# Substitutions in a minibinder against a capsid protein

Target, a capsid protein or one domain of it: MIDKRLLTDTVTVSLAGEKDKWGKITYKEPFEIKFVRFDRSSIDKTTNTQSLTNITRNKSGTLFIYPKFNNVVVVDDSWLQANIKDKHGDYKVISFETNYFGNKVFSYELTVI

Starting minibinder, 90 residues: SNERYRYRIRGYLPDKKSPGKPKYKPDFSSRMTEDEAILMVKLFAEIADDDYDEEKAKLSKRKEGNLTFIDYQVNENIIIHATPKRLDDN

Computed backbone of the complex, before any changes:
Amino acid sequence: MIDKRLLTDTVTVSLAGEKDKWGKITYKEPFEIKFVRFDRSSIDKTTNTQSLTNITRNKSGTLFIYPKFNNVVVVDDSWLQANIKDKHGDYKVISFETNYFGNKVFSYELTVI
Amino acid sequence: SNERYRYRIRGYLPDKKSPGKPKYKPDFSSRMTEDEAILMVKLFAEIADDDYDEEKAKLSKRKEGNLTFIDYQVNENIIIHATPKRLDDN
Repeated sequence: MIDKRLLTDTVTVSLAGEKDKWGKITYKEPFEIKFVRFDRSSIDKTTNTQSLTNITRNKSGTLFIYPKFNNVVVVDDSWLQANIKDKHGDYKVISFETNYFGNKVFSYELTVI
Repeated sequence: SNERYRYRIRGYLPDKKSPGKPKYKPDFSSRMTEDEAILMVKLFAEIADDDYDEEKAKLSKRKEGNLTFIDYQVNENIIIHATPKRLDDN
């Protein structure tokens, strides 16, 4: 396994399932992903005009997944609205990008809030 | 030494159908020391090349002032660059 000093984060992922009869999103069985990088933004680009409370309510992050080093096979549309949990709280997946190197998926970048 | 700079790490993979047009993948940027940037180019080399052999790869450095530019020739087809930018006071 590659040097873990640069991939130090662990997250728990729960993919979105069917809504229940009250319209609430249910979640599938959670699974853990080790050796990821989770960059959390606590400050908006426009913070000189916004209060700290707004910054907290608009928090976002980027989760980097490298399939070769984790047990993740594919990130696809089934990951939209998924719950991402770490030691600081819960985040919702709002989008993702697939980065290729040649024919191979190199990484996934997930935007979370 | 222990100074951190924002390194941008990018890979080149020649496209045989379009020679001379390198593909800029992976593309990753983070604050890291020179030693951490070296570890990242080696990590990306292992991702990029299933047959990666550190003993066959060649690392070279170029200094401009206190900035170190890193080129990692993984094999005859794959080059990974780590390019620092001075974005923060130390």

The target site spanned strands bearing aromatic F64, F101 and F106, polar N99, and charged R37, D39 and K104. Loops contributed I2, L6, L7 and Y66, and helical structure supplied K68 and F69.

All structures and binding outcomes described here were computed rather than measured. Each step altered the template, meaning the best design so far. The starting design, which could not be placed reliably on the target, was the first template. Substitutions always refer to the binder.

1. F28→M/F44→I replaced aromatic rings in the second strand and first helix, neither with assignable contacts. Predicted affinity was about the same, and the template was kept. The binder's placement remained uncertain, so the effects of the two substitutions could not be separated.

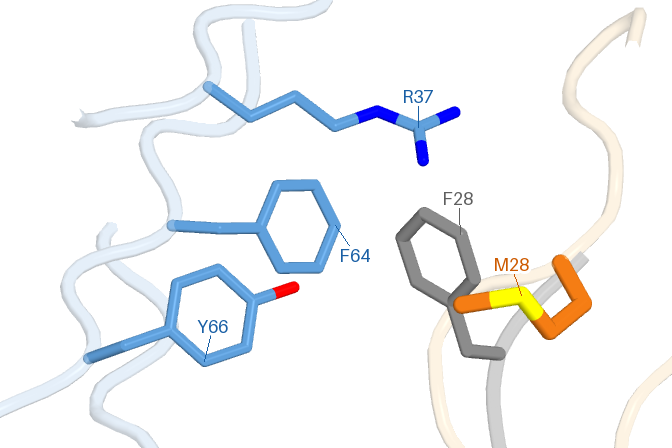
F28→M near target R37, F64 and Y66, with the old side chain in gray, the new one in orange and target residues in blue. These views use one predicted model apiece and draw its polar contacts as dashes; the text follows the consensus of the predictions, so the two can differ.

2. Y12→A removed a ring from the first strand, where its partners were unknown. This was predicted to leave binding essentially unchanged and was not adopted. The alanine grazed target F101, probably too lightly to matter.

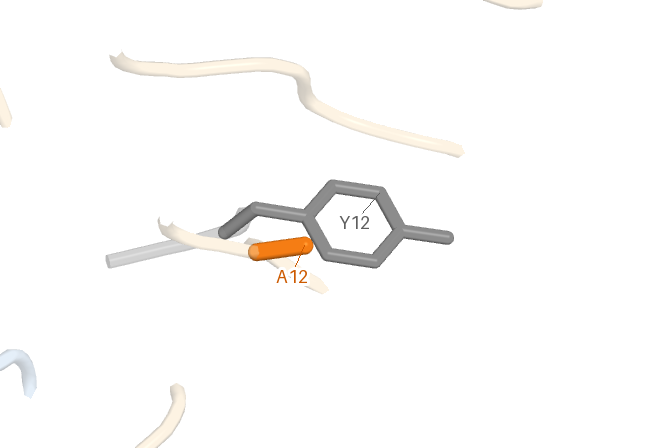
Y12→A, with no target residue near enough to be drawn.

3. Y12→R put a long, positively charged side chain in place of the same tyrosine. The variant was expected to bind about as well as the template, which stayed. No dependable binding geometry emerged, and neither substitution suggested that position 12 was limiting.

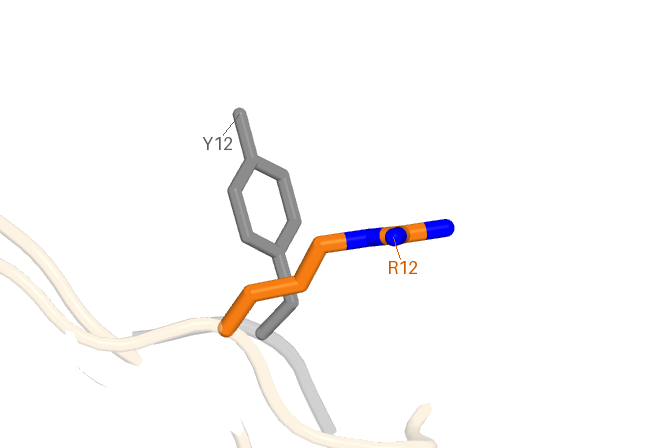
Y12→R, with no target residue within drawing range.

4. F44→R/I78→T made two hydrophobic positions polar, in the first helix and fifth strand; neither had defined contacts. The pair was predicted to weaken binding and was dropped. Loss of nonpolar surface was a plausible cause, but there was no reliable complex to check it against.

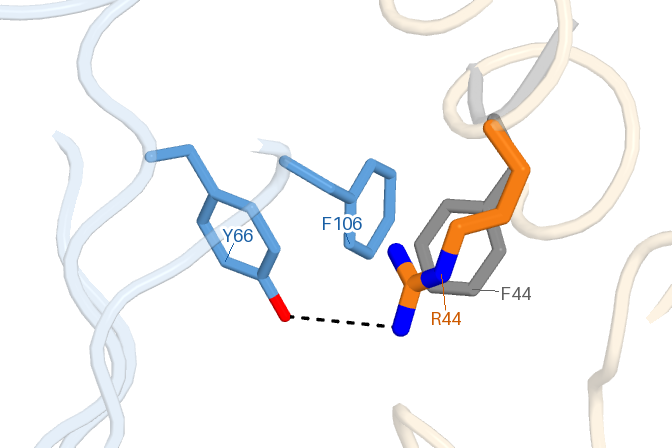
F44→R beside target Y66 and F106.

5. K25→R/I47→Q kept a positive charge in the second strand and introduced an amide into the first helix. The original partners were again undetermined. Predicted affinity was lower, and the template stood. Glutamine was the larger chemical change, but with the complex still unresolved, neither substitution could be blamed alone.

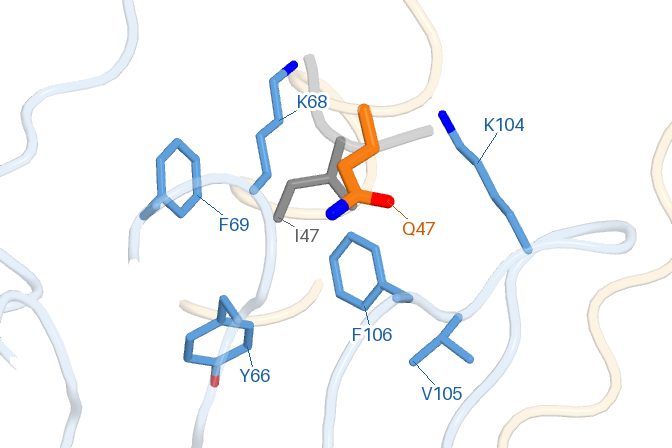
I47→Q among target Y66, K68, F69 and F106.

6. F28→M was made by itself, replacing a ring with no established partner. It was predicted to strengthen binding greatly, and the variant became the template. The binder now took a defined position, with M28 against target F64. Flexible methionine probably fitted there better than a rigid ring. Comparison with step 1 implied that F44→I had cancelled this benefit.

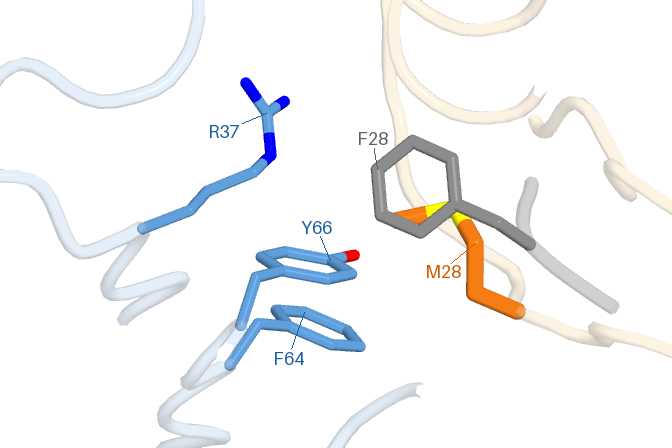
F28→M facing target R37, F64 and Y66.

7. L43→I altered a first-helix residue that rested on target L6, L7 and F69. The variant was expected to be a weaker binder and was set aside. Isoleucine kept those partners, and binder D50 gained a salt bridge to target K68, so the contacts did not explain the loss.

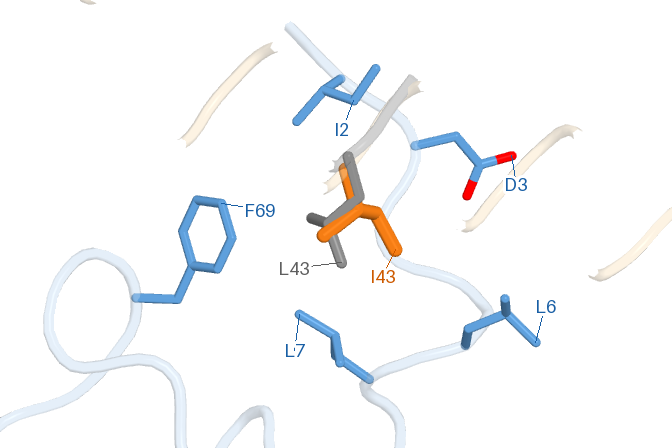
L43→I near target L6, L7 and F69.

8. K17→H/L43→V changed a loop lysine with no lasting target contact, together with the same leucine. Predicted affinity was much lower, and neither substitution was kept. Valine retained target F69 but lost L6 and L7, while H17 stayed unengaged. The shorter side chain was the likelier cause, and new contacts from binder M28 to target R37 and binder D50 to target K68 did not compensate.

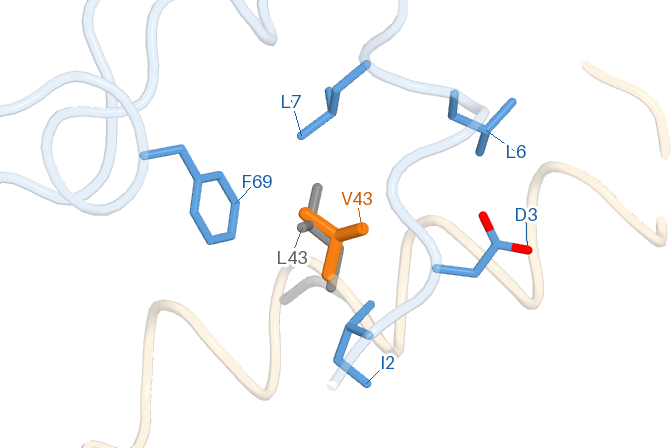
L43→V near target L6, L7 and F69.

9. I80→F enlarged a fifth-strand residue that made no consistent contact with the target. Predicted affinity hardly moved, and the template kept isoleucine. The ring found no steady partner either, which probably explained the result, although binder M40 now met target R37.

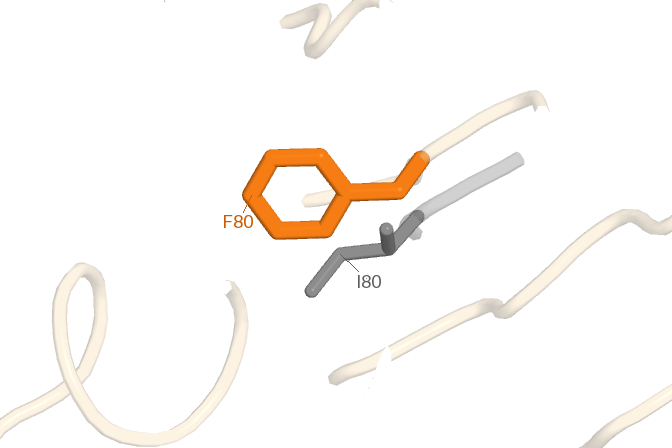
I80→F, with no target residue close enough to appear.

10. L13→I/L43→I changed a first-strand leucine lying on target F101 and the helical leucine on target L6, L7 and F69. The pair was predicted to weaken binding and was discarded. I13 still met F101, but I43 lost L6, and binder F44 lost target Y66. Binder E36 reached target L6 and binder D50 paired with target K68, apparently without offsetting the disturbed packing. Given step 7, I13 need not have contributed.

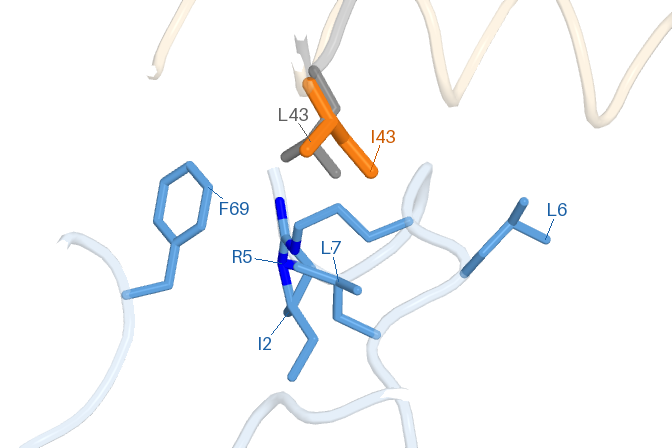
L43→I with target I2, R5, L6, L7 and F69.

11. D27→L/I80→F replaced a second-strand aspartate that only brushed target N99, along with the unengaged isoleucine. The variant was expected to be a stronger binder and became the template. L27 lay against target F101 and F106, and binder F80 and K25 also closed on F101. Binder E36 and M40 gained target L6 and R37 respectively, while binder L43 lost L6. Since F80 alone had been neutral, exchanging a carboxylate for leucine probably completed a hydrophobic cluster that the new ring could join.

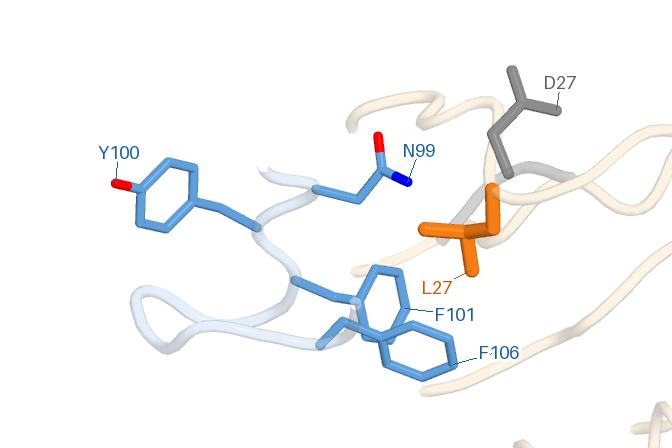
D27→L beside target N99, Y100, F101 and F106.

12. F44→L removed a ring that sat against target Y66 and F106. It was predicted to weaken binding sharply and was rejected. Leucine held F106 but not Y66, and binder M40 left target R37. Together with steps 1 and 4, this suggested that phenylalanine's breadth was needed to span the target's rings.

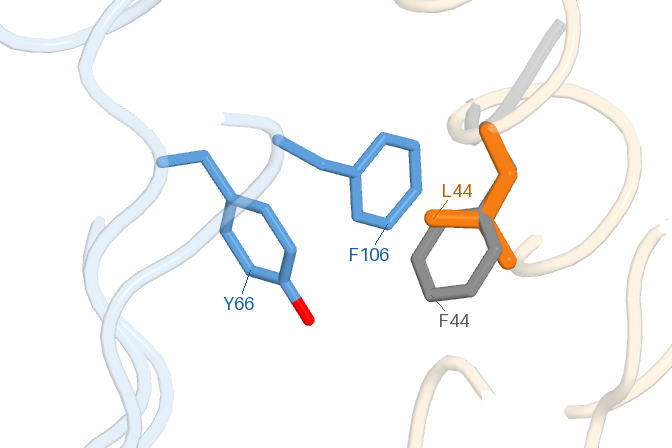
F44→L next to target Y66 and F106.

13. S30→A changed a second-strand serine hydrogen-bonded to target R37 and D39. Predicted affinity was similar, and serine was retained. Alanine gave up those bonds and leaned on target F64, while binder M28, L43 and E46 gained target R37, L6 and M1 respectively. The added packing may have balanced the lost polar interactions.

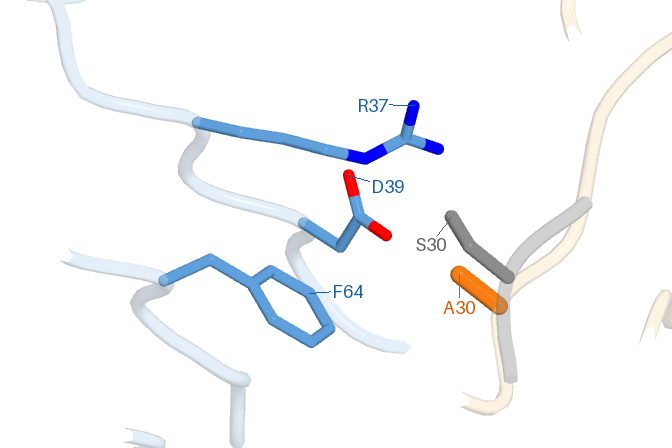
S30→A with target R37, D39 and F64.

14. G11→I added a branched side chain where the first strand only skimmed target F101. Predicted affinity was lower, so glycine stayed. I11 pressed against F101, but binder K25, L27 and F80 all lost that ring, with K25 instead hydrogen-bonding to the backbone of target Y100. The extra bulk appeared to crowd out a better arrangement.

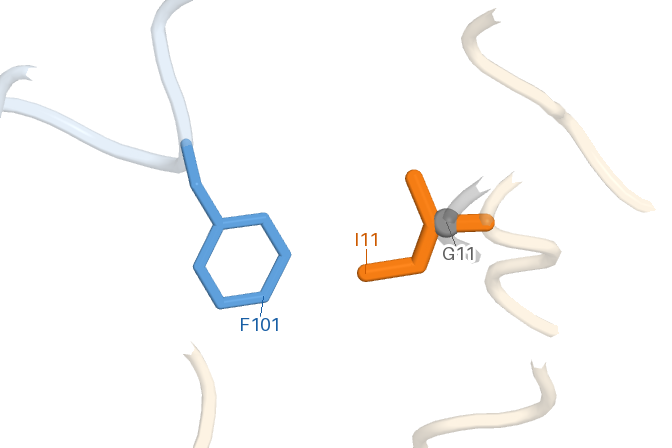
G11→I beside target F101.

15. F80→V shrank a residue that now touched target F101. The variant was expected to be a much weaker binder and was not carried forward. Valine made no stable target contact, presumably for lack of reach. The salt bridge from binder D50 to target K68 also disappeared, and binder M28 replaced M40 against target R37, suggesting a wider shift.

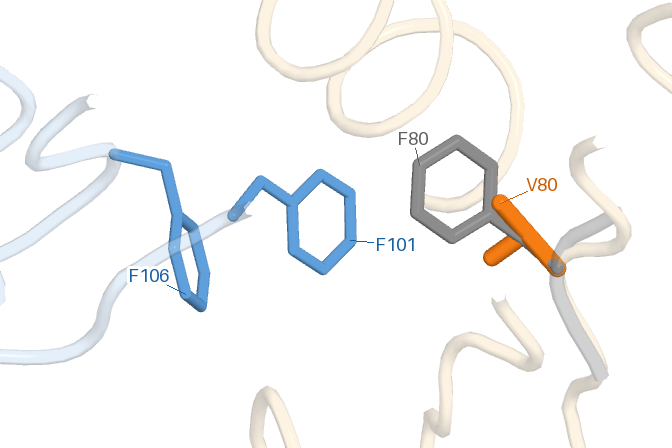
F80→V near target F101 and F106.

16. K16→E/I47→M reversed a loop charge that had no steady partner and replaced an isoleucine nestled among target Y66, F69 and F106. Predicted affinity was far lower, and the template was unchanged. Methionine kept those rings and added target K68, but binder K25, M40 and E46 lost their respective contacts with target F101, R37 and K68. Its longer chain may have displaced the helix, although an effect of the charge reversal could not be excluded.

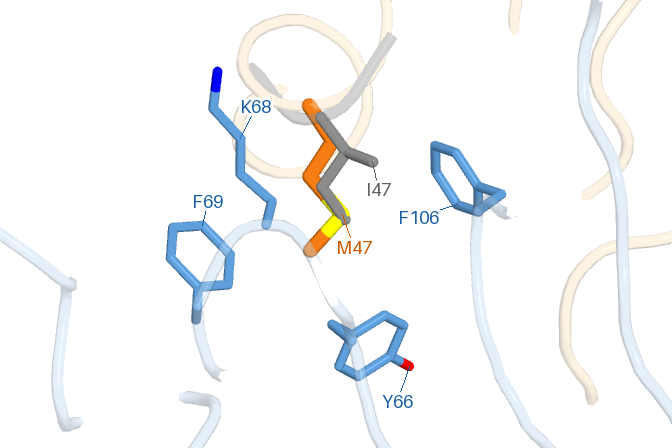
I47→M among target Y66, K68, F69 and F106.

17. L43→I was made in the current template, where leucine touched target L7 and F69. It was predicted to have little effect on binding and was not kept. Isoleucine held both and added target L6. In step 7 leucine had already made that contact, which may explain why the same substitution was costly there.

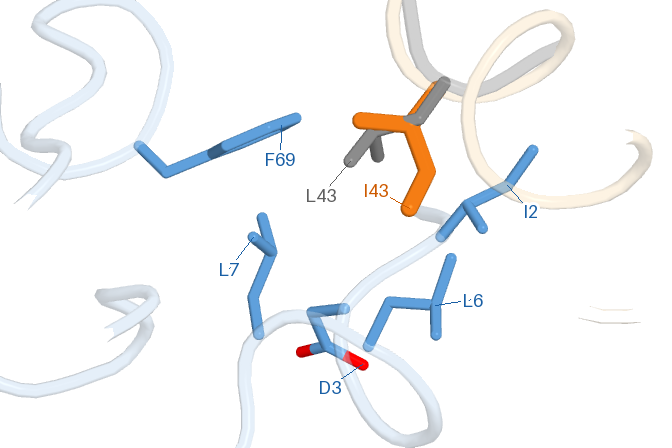
L43→I with target I2, D3, L6, L7 and F69.

18. F80→Y added a hydroxyl to the ring resting on target F101. This was predicted to weaken binding, and phenylalanine remained. Tyrosine still met F101, but binder I78 lost it. Binder I47 gained a backbone hydrogen bond to target K104, and binder A48 reached target F106. The hydroxyl probably suited the nonpolar cluster poorly, though it cost less than removing the ring.

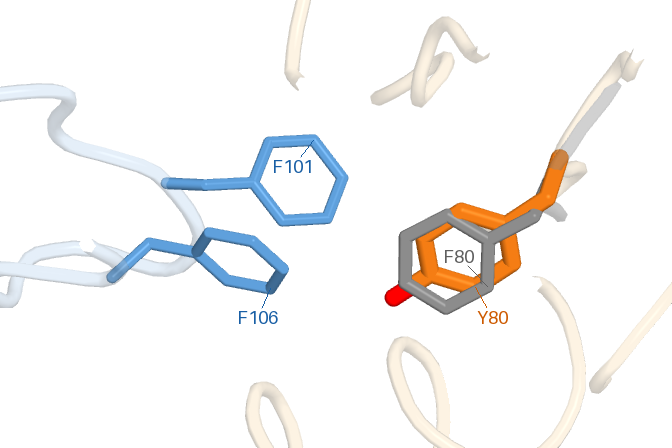
F80→Y beside target F101 and F106.

19. E46→K reversed the charge of a first-helix residue whose backbone hydrogen-bonded to target K68. Predicted affinity was about the same, and the template was retained. Lysine preserved the bond and lay against target I2 and F69. The position was probably tolerant because that bond did not depend on the side chain.

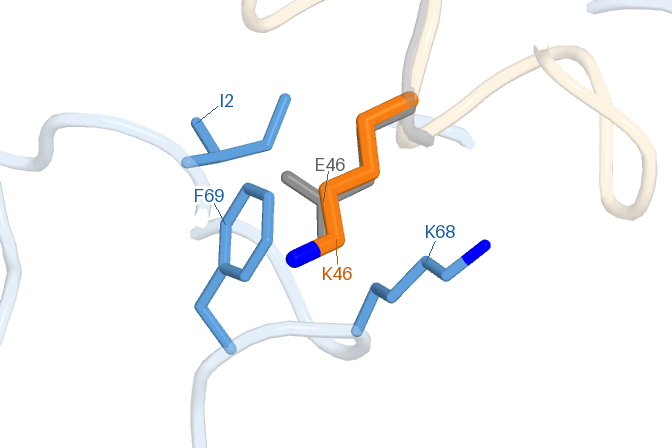
E46→K near target I2, K68 and F69.

The best design overall came from step 11. It carried D27→L/F28→M/I80→F, had a confidently modelled interface, and was expected to be a much stronger binder than the start.

Final sequence: SNERYRYRIRGYLPDKKSPGKPKYKPLMSSRMTEDEAILMVKLFAEIADDDYDEEKAKLSKRKEGNLTFIDYQVNENIIFHATPKRLDDN

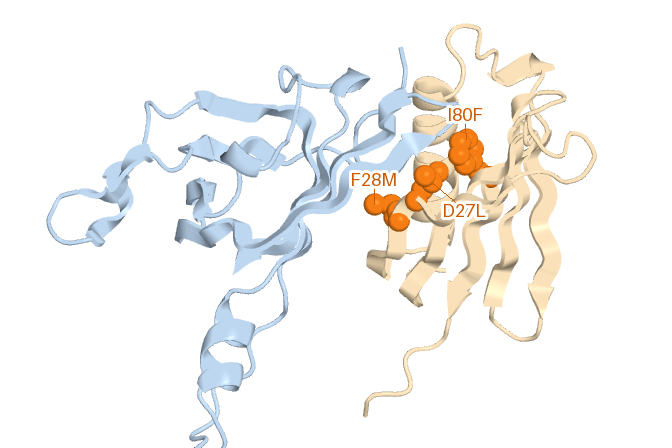
The final complex, with the target in pale blue, the binder in pale orange and side chains that differ from the start as orange spheres.

The predictions favored closely fitted hydrophobic side chains over the target's aromatic residues. These were a flexible methionine at binder position 28 against target F64, phenylalanine at 44 across target Y66 and F106, and leucine at 27 with phenylalanine at 80 around target F101. Binder L13, K25, A48 and I78 also surrounded F101, while glycine at 11 appeared to leave them room. Binder L43 and I47 covered target F69 and were best retained, although position 47 was never varied alone.

Polar contacts completed the interface, with binder D50 pairing with target K68 and K104, and binder S30 bonding to target R37 and D39. Alanine at 30 and lysine at 46 were nevertheless tolerated. The predictions argued against bulk at binder position 11, shortening at 43, loss of the ring at 44 or 80, and an added hydroxyl at 80.